# Side-chain choices in a nanobody against a thiamine-binding domain protein

The target is a protein from Actinomycetota annotated as containing a thiamine-binding domain. The site spans several strands, their neighbouring loops and a short stretch of helix.

Target sequence: MPSYRVRMVIGLVHAGVDPADVLPQAVAAGRARTAVESGQVDLVRGLPCVTVRFEAADDLEAARVGRAVVERVDELAVVETSRITRRTGNRWSPMRA

Starting nanobody (VHH): QVQLQESGGGLVQAGGSLRLSCTTSGLTNSINIMSWFRQAPGEEREFVGAIFLFDLSTDYADSVKGRFTISRDNAKNTFYLQMNSLKTEDTAVYYCAARLLRDSRNLNDYDYWGQGTQVTVSS

Predicted structure:
Amino acid sequence: MPSYRVRMVIGLVHAGVDPADVLPQAVAAGRARTAVESGQVDLVRGLPCVTVRFEAADDLEAARVGRAVVERVDELAVVETSRITRRTGNRWSPMRA
Amino acid sequence: QVQLQESGGGLVQAGGSLRLSCTTSGLTNSINIMSWFRQAPGEEREFVGAIFLFDLSTDYADSVKGRFTISRDNAKNTFYLQMNSLKTEDTAVYYCAARLLRDSRNLNDYDYWGQGTQVTVSS
């Protein structure tokens, strides 16, 4: 089954939300829909970047899963940008959707 | 805005332990990184350690690795610096500092500072 990832650059965390909860909730939203392979947070130009890697049958399903993950995270923090990519060999390529 | 207040400084014998606290208030949910710095008289401010709040990972200066530990309390508004195996060269004013989310790409690393607490290690 193809591997995808959704990457989200995070801005302001909403009032009352612990930043440490953002990644676990993103992973949980993905797991409600498909197999989640991994989740991580790193800094990109001083901003947290949350990544959830997951399986989907095709780009259409991946777009649905990625949207669900982004919507959950947007309840916790401002998502400045988001991007879903598909694994092709050892590379991550843009999706058409 | 964020307010930071350190406490727990004092006099301690070499080889001893001390725990510093940094209490945060205001818009604390926007803090990305909490850090400890120190400054001895006549010296430049020196990085001690930091905690990244999205995954709670920590990083330490080589001079304190294995002796100092940063943690956060259950209420999530207090950060600690546990200092063990203290040496006379650890004598300094200790500061906590915060770096916020969604700041501009300006290169200042930390937006808010506490007032400092004195730690004196006697031989």

All structures and binding outcomes here are computed, not measured. Numbering is sequential along each chain, with no antibody scheme, and residues belong to the nanobody unless marked as the target's.

## CDR2 and its neighbouring loops

The first variant combines N29→K in CDR1 with F54→Y in CDR2. N29 hydrogen-bonds to the backbone of target V13, while F54 nestles among target I10, V13, P19, V22, V41 and P48. This variant is predicted to bind far more weakly than the starting design, and has no reliable pose. A tyrosine hydroxyl may be costly in that hydrophobic pocket, but either substitution could be responsible.

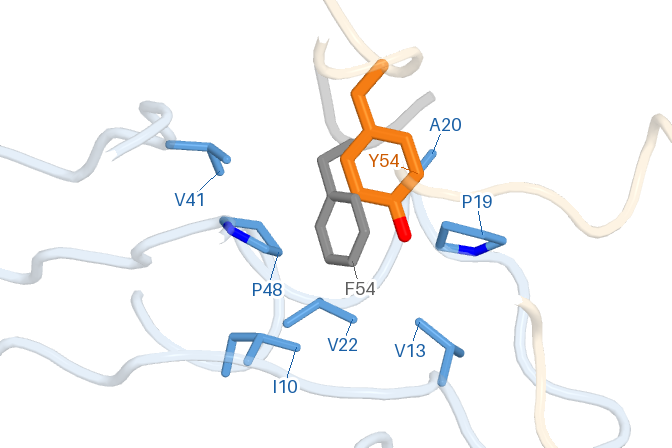
F54→Y among target I10, V13, P19, V22, V41 and P48, with the old side chain gray, the new one orange and target residues blue. Here and below, any dashes link polar atoms that lie close in one sampled model; a bond that most other predictions lack is treated as absent in the text.

L56→V shortens a CDR2 leucine resting on target A20, and R105→G removes a CDR3 side chain with no consistent partner. Modelled with the target, the pair appears to bind much more weakly than the start. Its placement is too uncertain to say why.

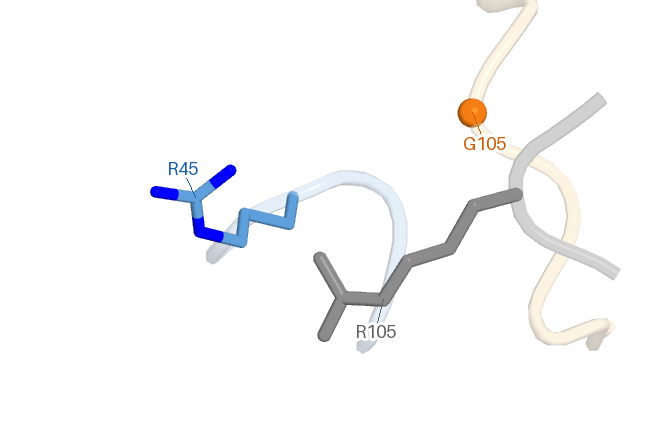
R105→G near target R45, overlaid on the starting pose.

## CDR3 and the loop around target R45

R105→D, on its own, reverses the charge at that unengaged position. Predicted affinity falls sharply relative to the start. No dependable complex emerges, so the contacts offer no explanation.

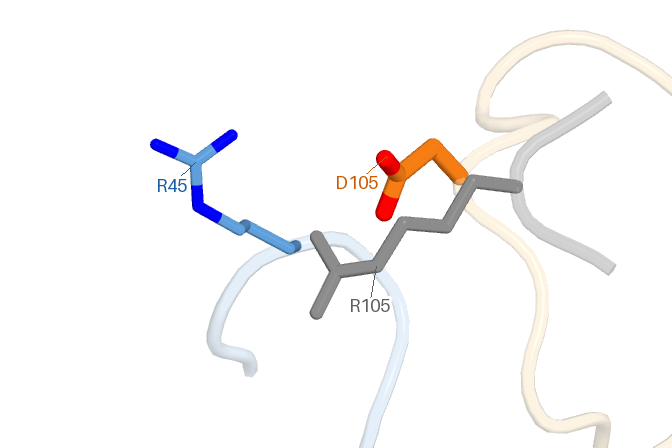
R105→D near target R45, overlaid on the starting pose.

R99→E and L101→V are also built into the starting design, where R99 grazes target G46 and L101 brushes target P48. The variant is computed to be the weaker binder by far, with no settled pose. Charge reversal is the more drastic change chemically, but this pair cannot separate the effects.

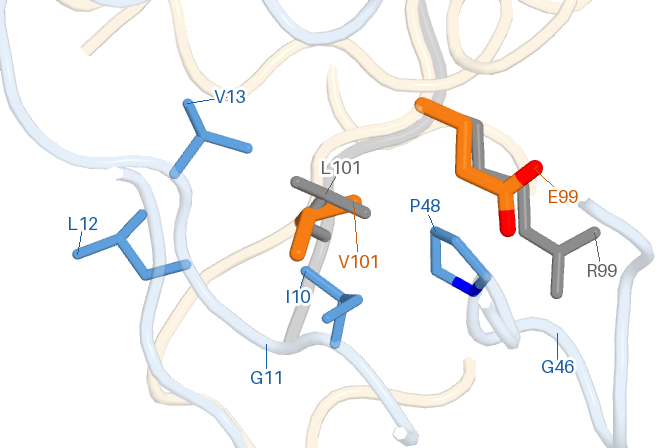
R99→E and L101→V overlaid on the starting pose, near target I10 to V13, G46 and P48.

Y110→I replaces a CDR3 aromatic that makes no lasting contact with the target. This variant is a far stronger predicted binder than the start and becomes the best design so far. I110 makes no lasting contact either, but S104 gains a backbone-to-backbone hydrogen bond with target R45. The benefit is plausibly indirect, through a change in how CDR3 sits.

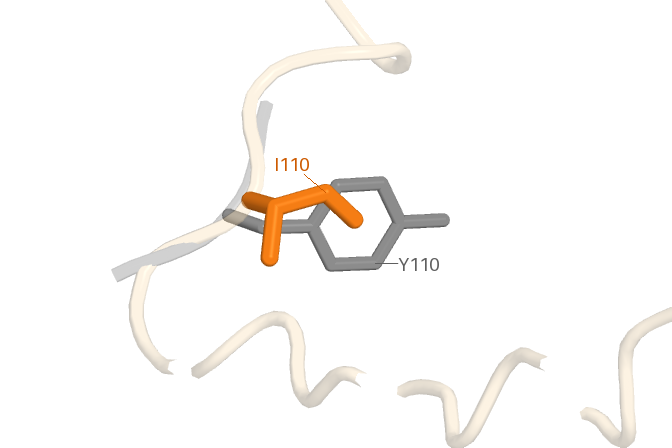
Y110→I, with no target residue close enough to draw.

D103→R and R105→D swap charges within CDR3. In the I110 design, D103 forms a salt bridge with target R45, while R105 lies close to that same positive charge. The modelled variant appears to bind more strongly, and both substitutions join I110 in the best design so far.

D105 now makes the salt bridge, R103 lies against target L47, and N29 picks up target A15. Keeping a salt bridge while removing a repulsion is a likely reason, though neither substitution gets sole credit. R105→D fares badly alone in the starting design, so its effect seems to depend on the surrounding loop.

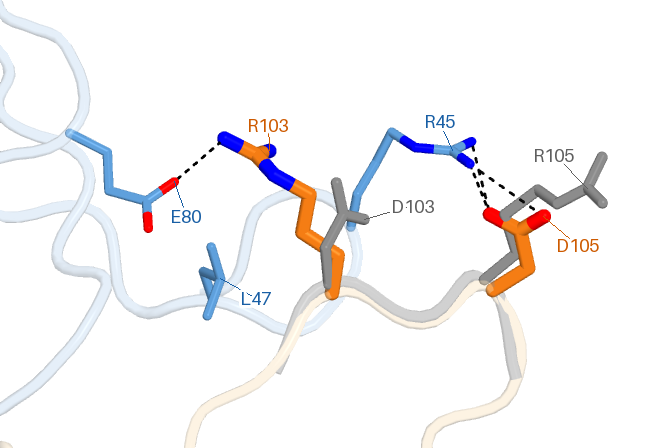
D103→R and R105→D with target R45, L47 and E80.

## CDR1 and CDR2 against the strands and helix

T28→I alters a CDR1 residue with no regular contact, and D55→S a CDR2 residue that skims target V41. Predicted affinity holds about level with the best design so far, and neither is kept. I28 just reaches target P19, and S55 still skims target V41. N29 shifts its packing from target A15 to V13, while F52 loses target V41 and P48. These small changes may offset one another.

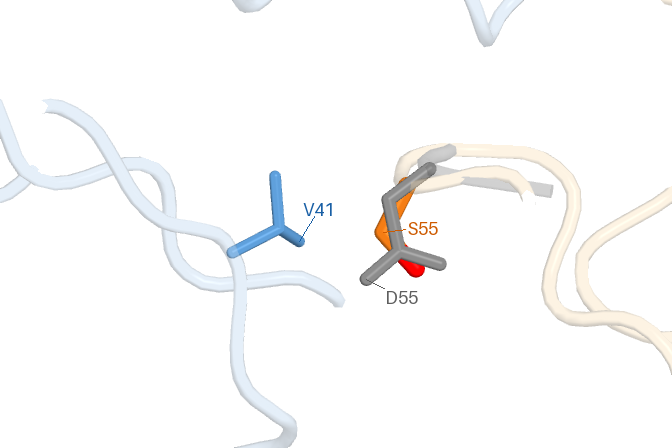
D55→S beside target V41.

N32→L and F52→N are built into the best design so far. There, N32 in CDR1 hydrogen-bonds to the backbone of target G46 and touches target P48, while F52 in CDR2 covers target V41, L43 and P48. The variant is predicted to be the weaker binder.

L32 meets target L43 but lacks the hydrogen bond, and N52 only grazes that leucine. F54 also loses target V41, and L101 loses target V13. The cost could come from the missing polar anchor, the missing aromatic cover, or both.

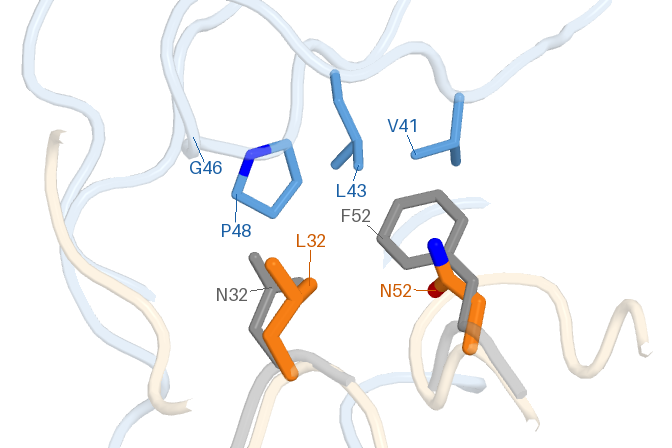
N32→L and F52→N with target V41, L43, G46 and P48.

L56→M changes the residue resting on target A20, and D105→G removes the acid paired with target R45. This variant is expected to bind more weakly than the best design so far. M56 hardly reaches target A20, and G105 has no stable partner. D55 gains packing against target V41, but N29, L53 and L107 lose theirs against target A15, P19 and L43, respectively. The lost salt bridge is a reasonable suspect, although methionine may contribute.

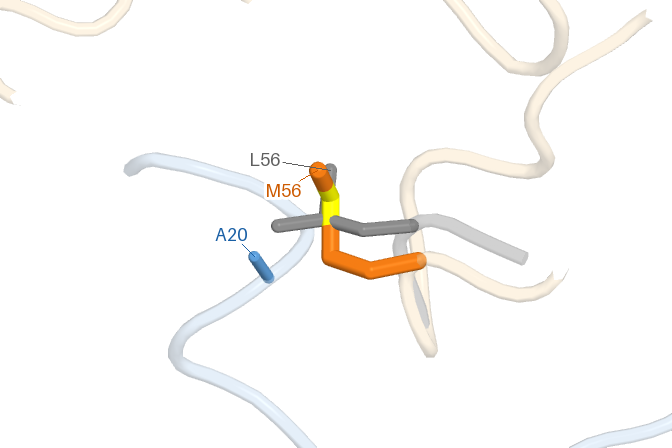
L56→M beside target A20.

S57→T adds a methyl group to a CDR2 residue with no persistent target contact. In the modelled complex, it appears to bind far more weakly than the best design so far. T57 remains unengaged, yet N29, L53 and L101 lose their packing against target A15, P19 and V13, respectively. The branched side chain may distort the loop, since no direct contact explains the drop.

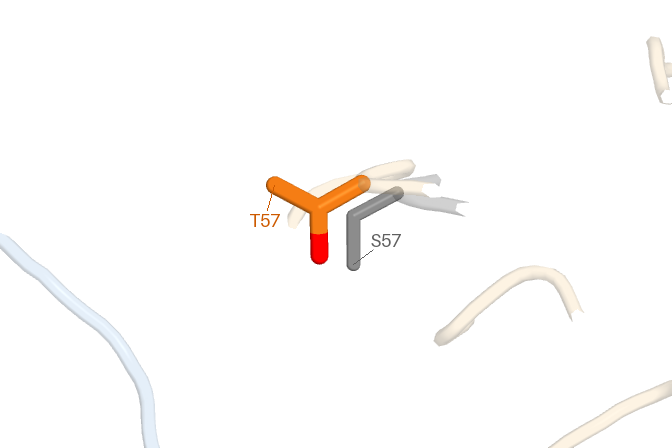
S57→T, with no target residue near enough to show.

S30→R enlarges a CDR1 residue that brushes target L12. It comes with L53→F, where the leucine lies against target P19 and shares a backbone hydrogen bond with target A20. Computed affinity drops steeply from the best design so far, and the binder cannot be placed reliably. Either larger side chain might crowd the interface.

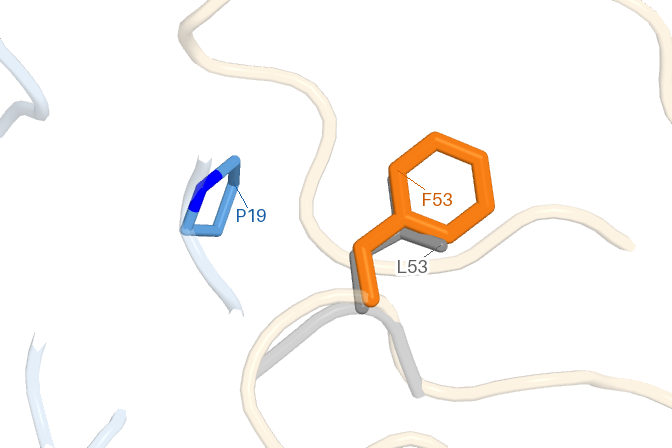
L53→F near target P19, overlaid on the earlier design's pose.

## Around target L12 and V13

L101→W and R103→F put aromatics into CDR3 of the best design so far, where L101 contacts target L12, V13 and P48, and R103 contacts target L47. The variant is by far the weaker predicted binder. W101 keeps the leucine's partners and adds target I10 and G11, while F103 moves onto target R45. Touching more of the target need not mean fitting better, and the bulk may strain the loop.

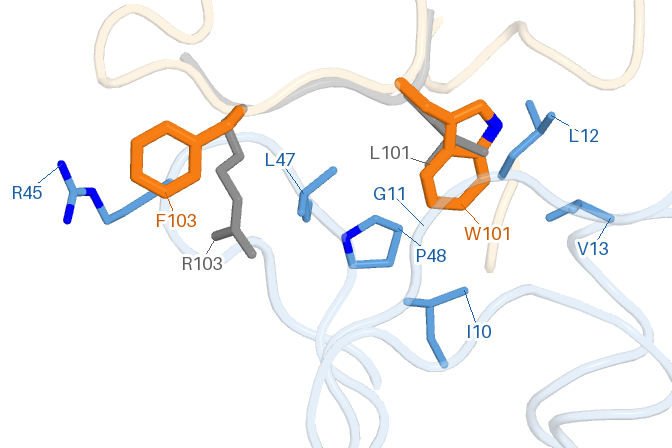
L101→W and R103→F with target I10 to V13, R45, L47 and P48.

N29→Y is paired with L53→W. N29 hydrogen-bonds to target V13 and leans on target H14 and A15, while L53 engages target P19 and A20. This variant is predicted to bind much more weakly than the best design so far, and yields no trustworthy pose. Every variant tried at 29 or 53 adds bulk and fares badly, which suggests limited room, but none isolates either position.

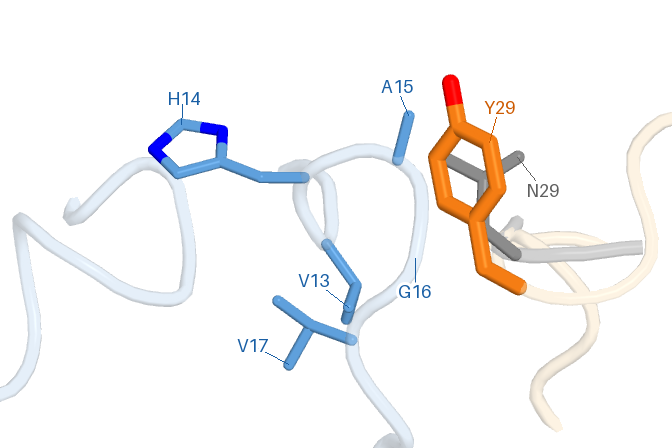
N29→Y beside target V13 to V17, overlaid on the earlier design's pose.

L101→Y changes only the leucine facing target L12, V13 and P48. Modelled with the target, it looks a far weaker binder than the best design so far. Y101 retains those contacts and adds target G11, but L107 comes off target L43. A large ring here may displace the rest of CDR3.

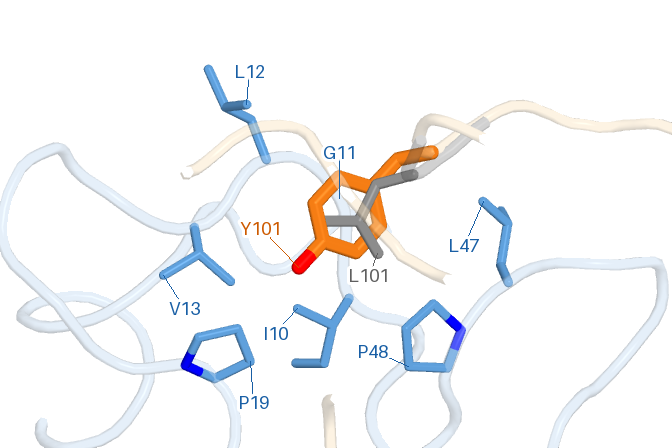
L101→Y with target I10 to V13, P19, L47 and P48.

L101→V shortens that same leucine. Predicted affinity is roughly maintained, and the best design so far keeps leucine. V101 sits against target G11 and P48, D55 gains packing against target V41, and F52 loses target P48. The position seems to tolerate a smaller aliphatic group better than a ring. This also casts suspicion on R99→E in the earlier pair, though the background differs.

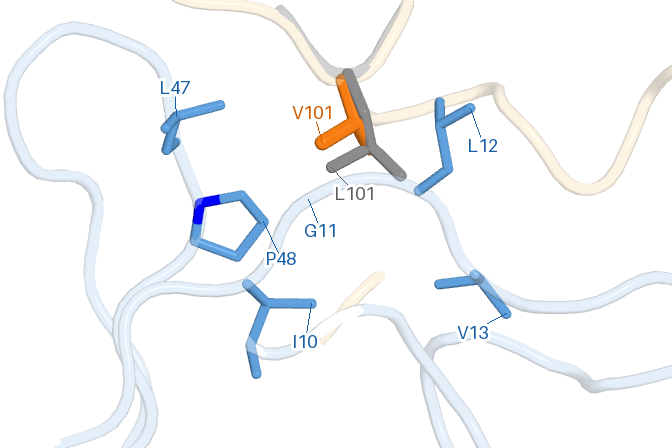
L101→V with target I10 to V13, L47 and P48.

## CDR1 beside target L43

I33→L is built into the best design so far, whose isoleucine lightly touches target L43. The variant is computed to be much the weaker binder. L33 has no consistent contact, L101 loses target V13, and L107 loses target L43. Since only the branching changes, I33 may help support CDR3 through its shape.

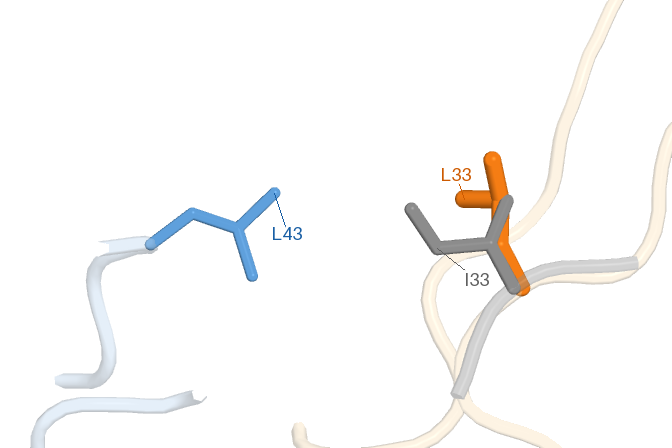
I33→L near target L43.

## What the target wants from a binder

The best design overall carries D103→R, R105→D and Y110→I, and is predicted to bind far more strongly than the start, with a confidently modelled interface.

Final sequence: QVQLQESGGGLVQAGGSLRLSCTTSGLTNSINIMSWFRQAPGEEREFVGAIFLFDLSTDYADSVKGRFTISRDNAKNTFYLQMNSLKTEDTAVYYCAARLLRRSDNLNDIDYWGQGTQVTVSS

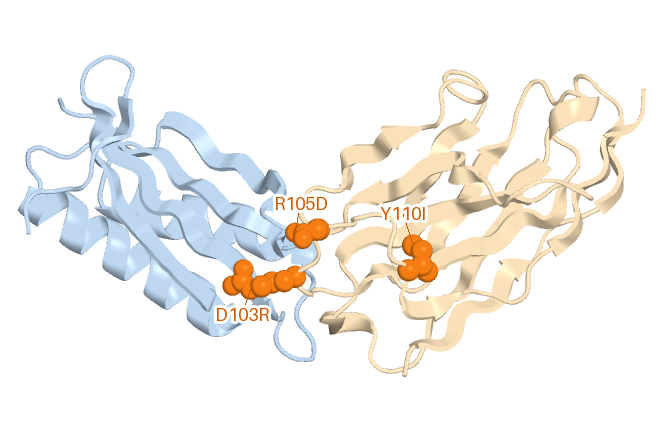
The final complex, with the target pale blue, the binder pale orange and the substituted side chains R103, D105 and I110 as orange spheres.

The predictions favor a hydrophobic centre: F54 in the target's pocket, F52 over target V41, L43 and P48, and leucines 53 and 56 against the helix. CDR3 adds L107 against target L43 and a modest aliphatic residue, leucine or valine, at 101.

Around that centre, they favor compact polar residues and matched charges. N29 and N32 hydrogen-bond to the target backbone, and framework R72 and K76 pair with target D18. Target R45 takes a backbone hydrogen bond from S104 and a salt bridge from D105, in a loop that also carries R103 and I110. Many of these preferences rest on modelled contacts or paired substitutions rather than isolated changes.

The predictions argue against aromatics at 101 and, less certainly, against extra bulk at 29 and 53 or added polarity at 52 and 54. They also favor keeping I33 and S57, where even conservative substitutions carry a large predicted cost despite little direct contact.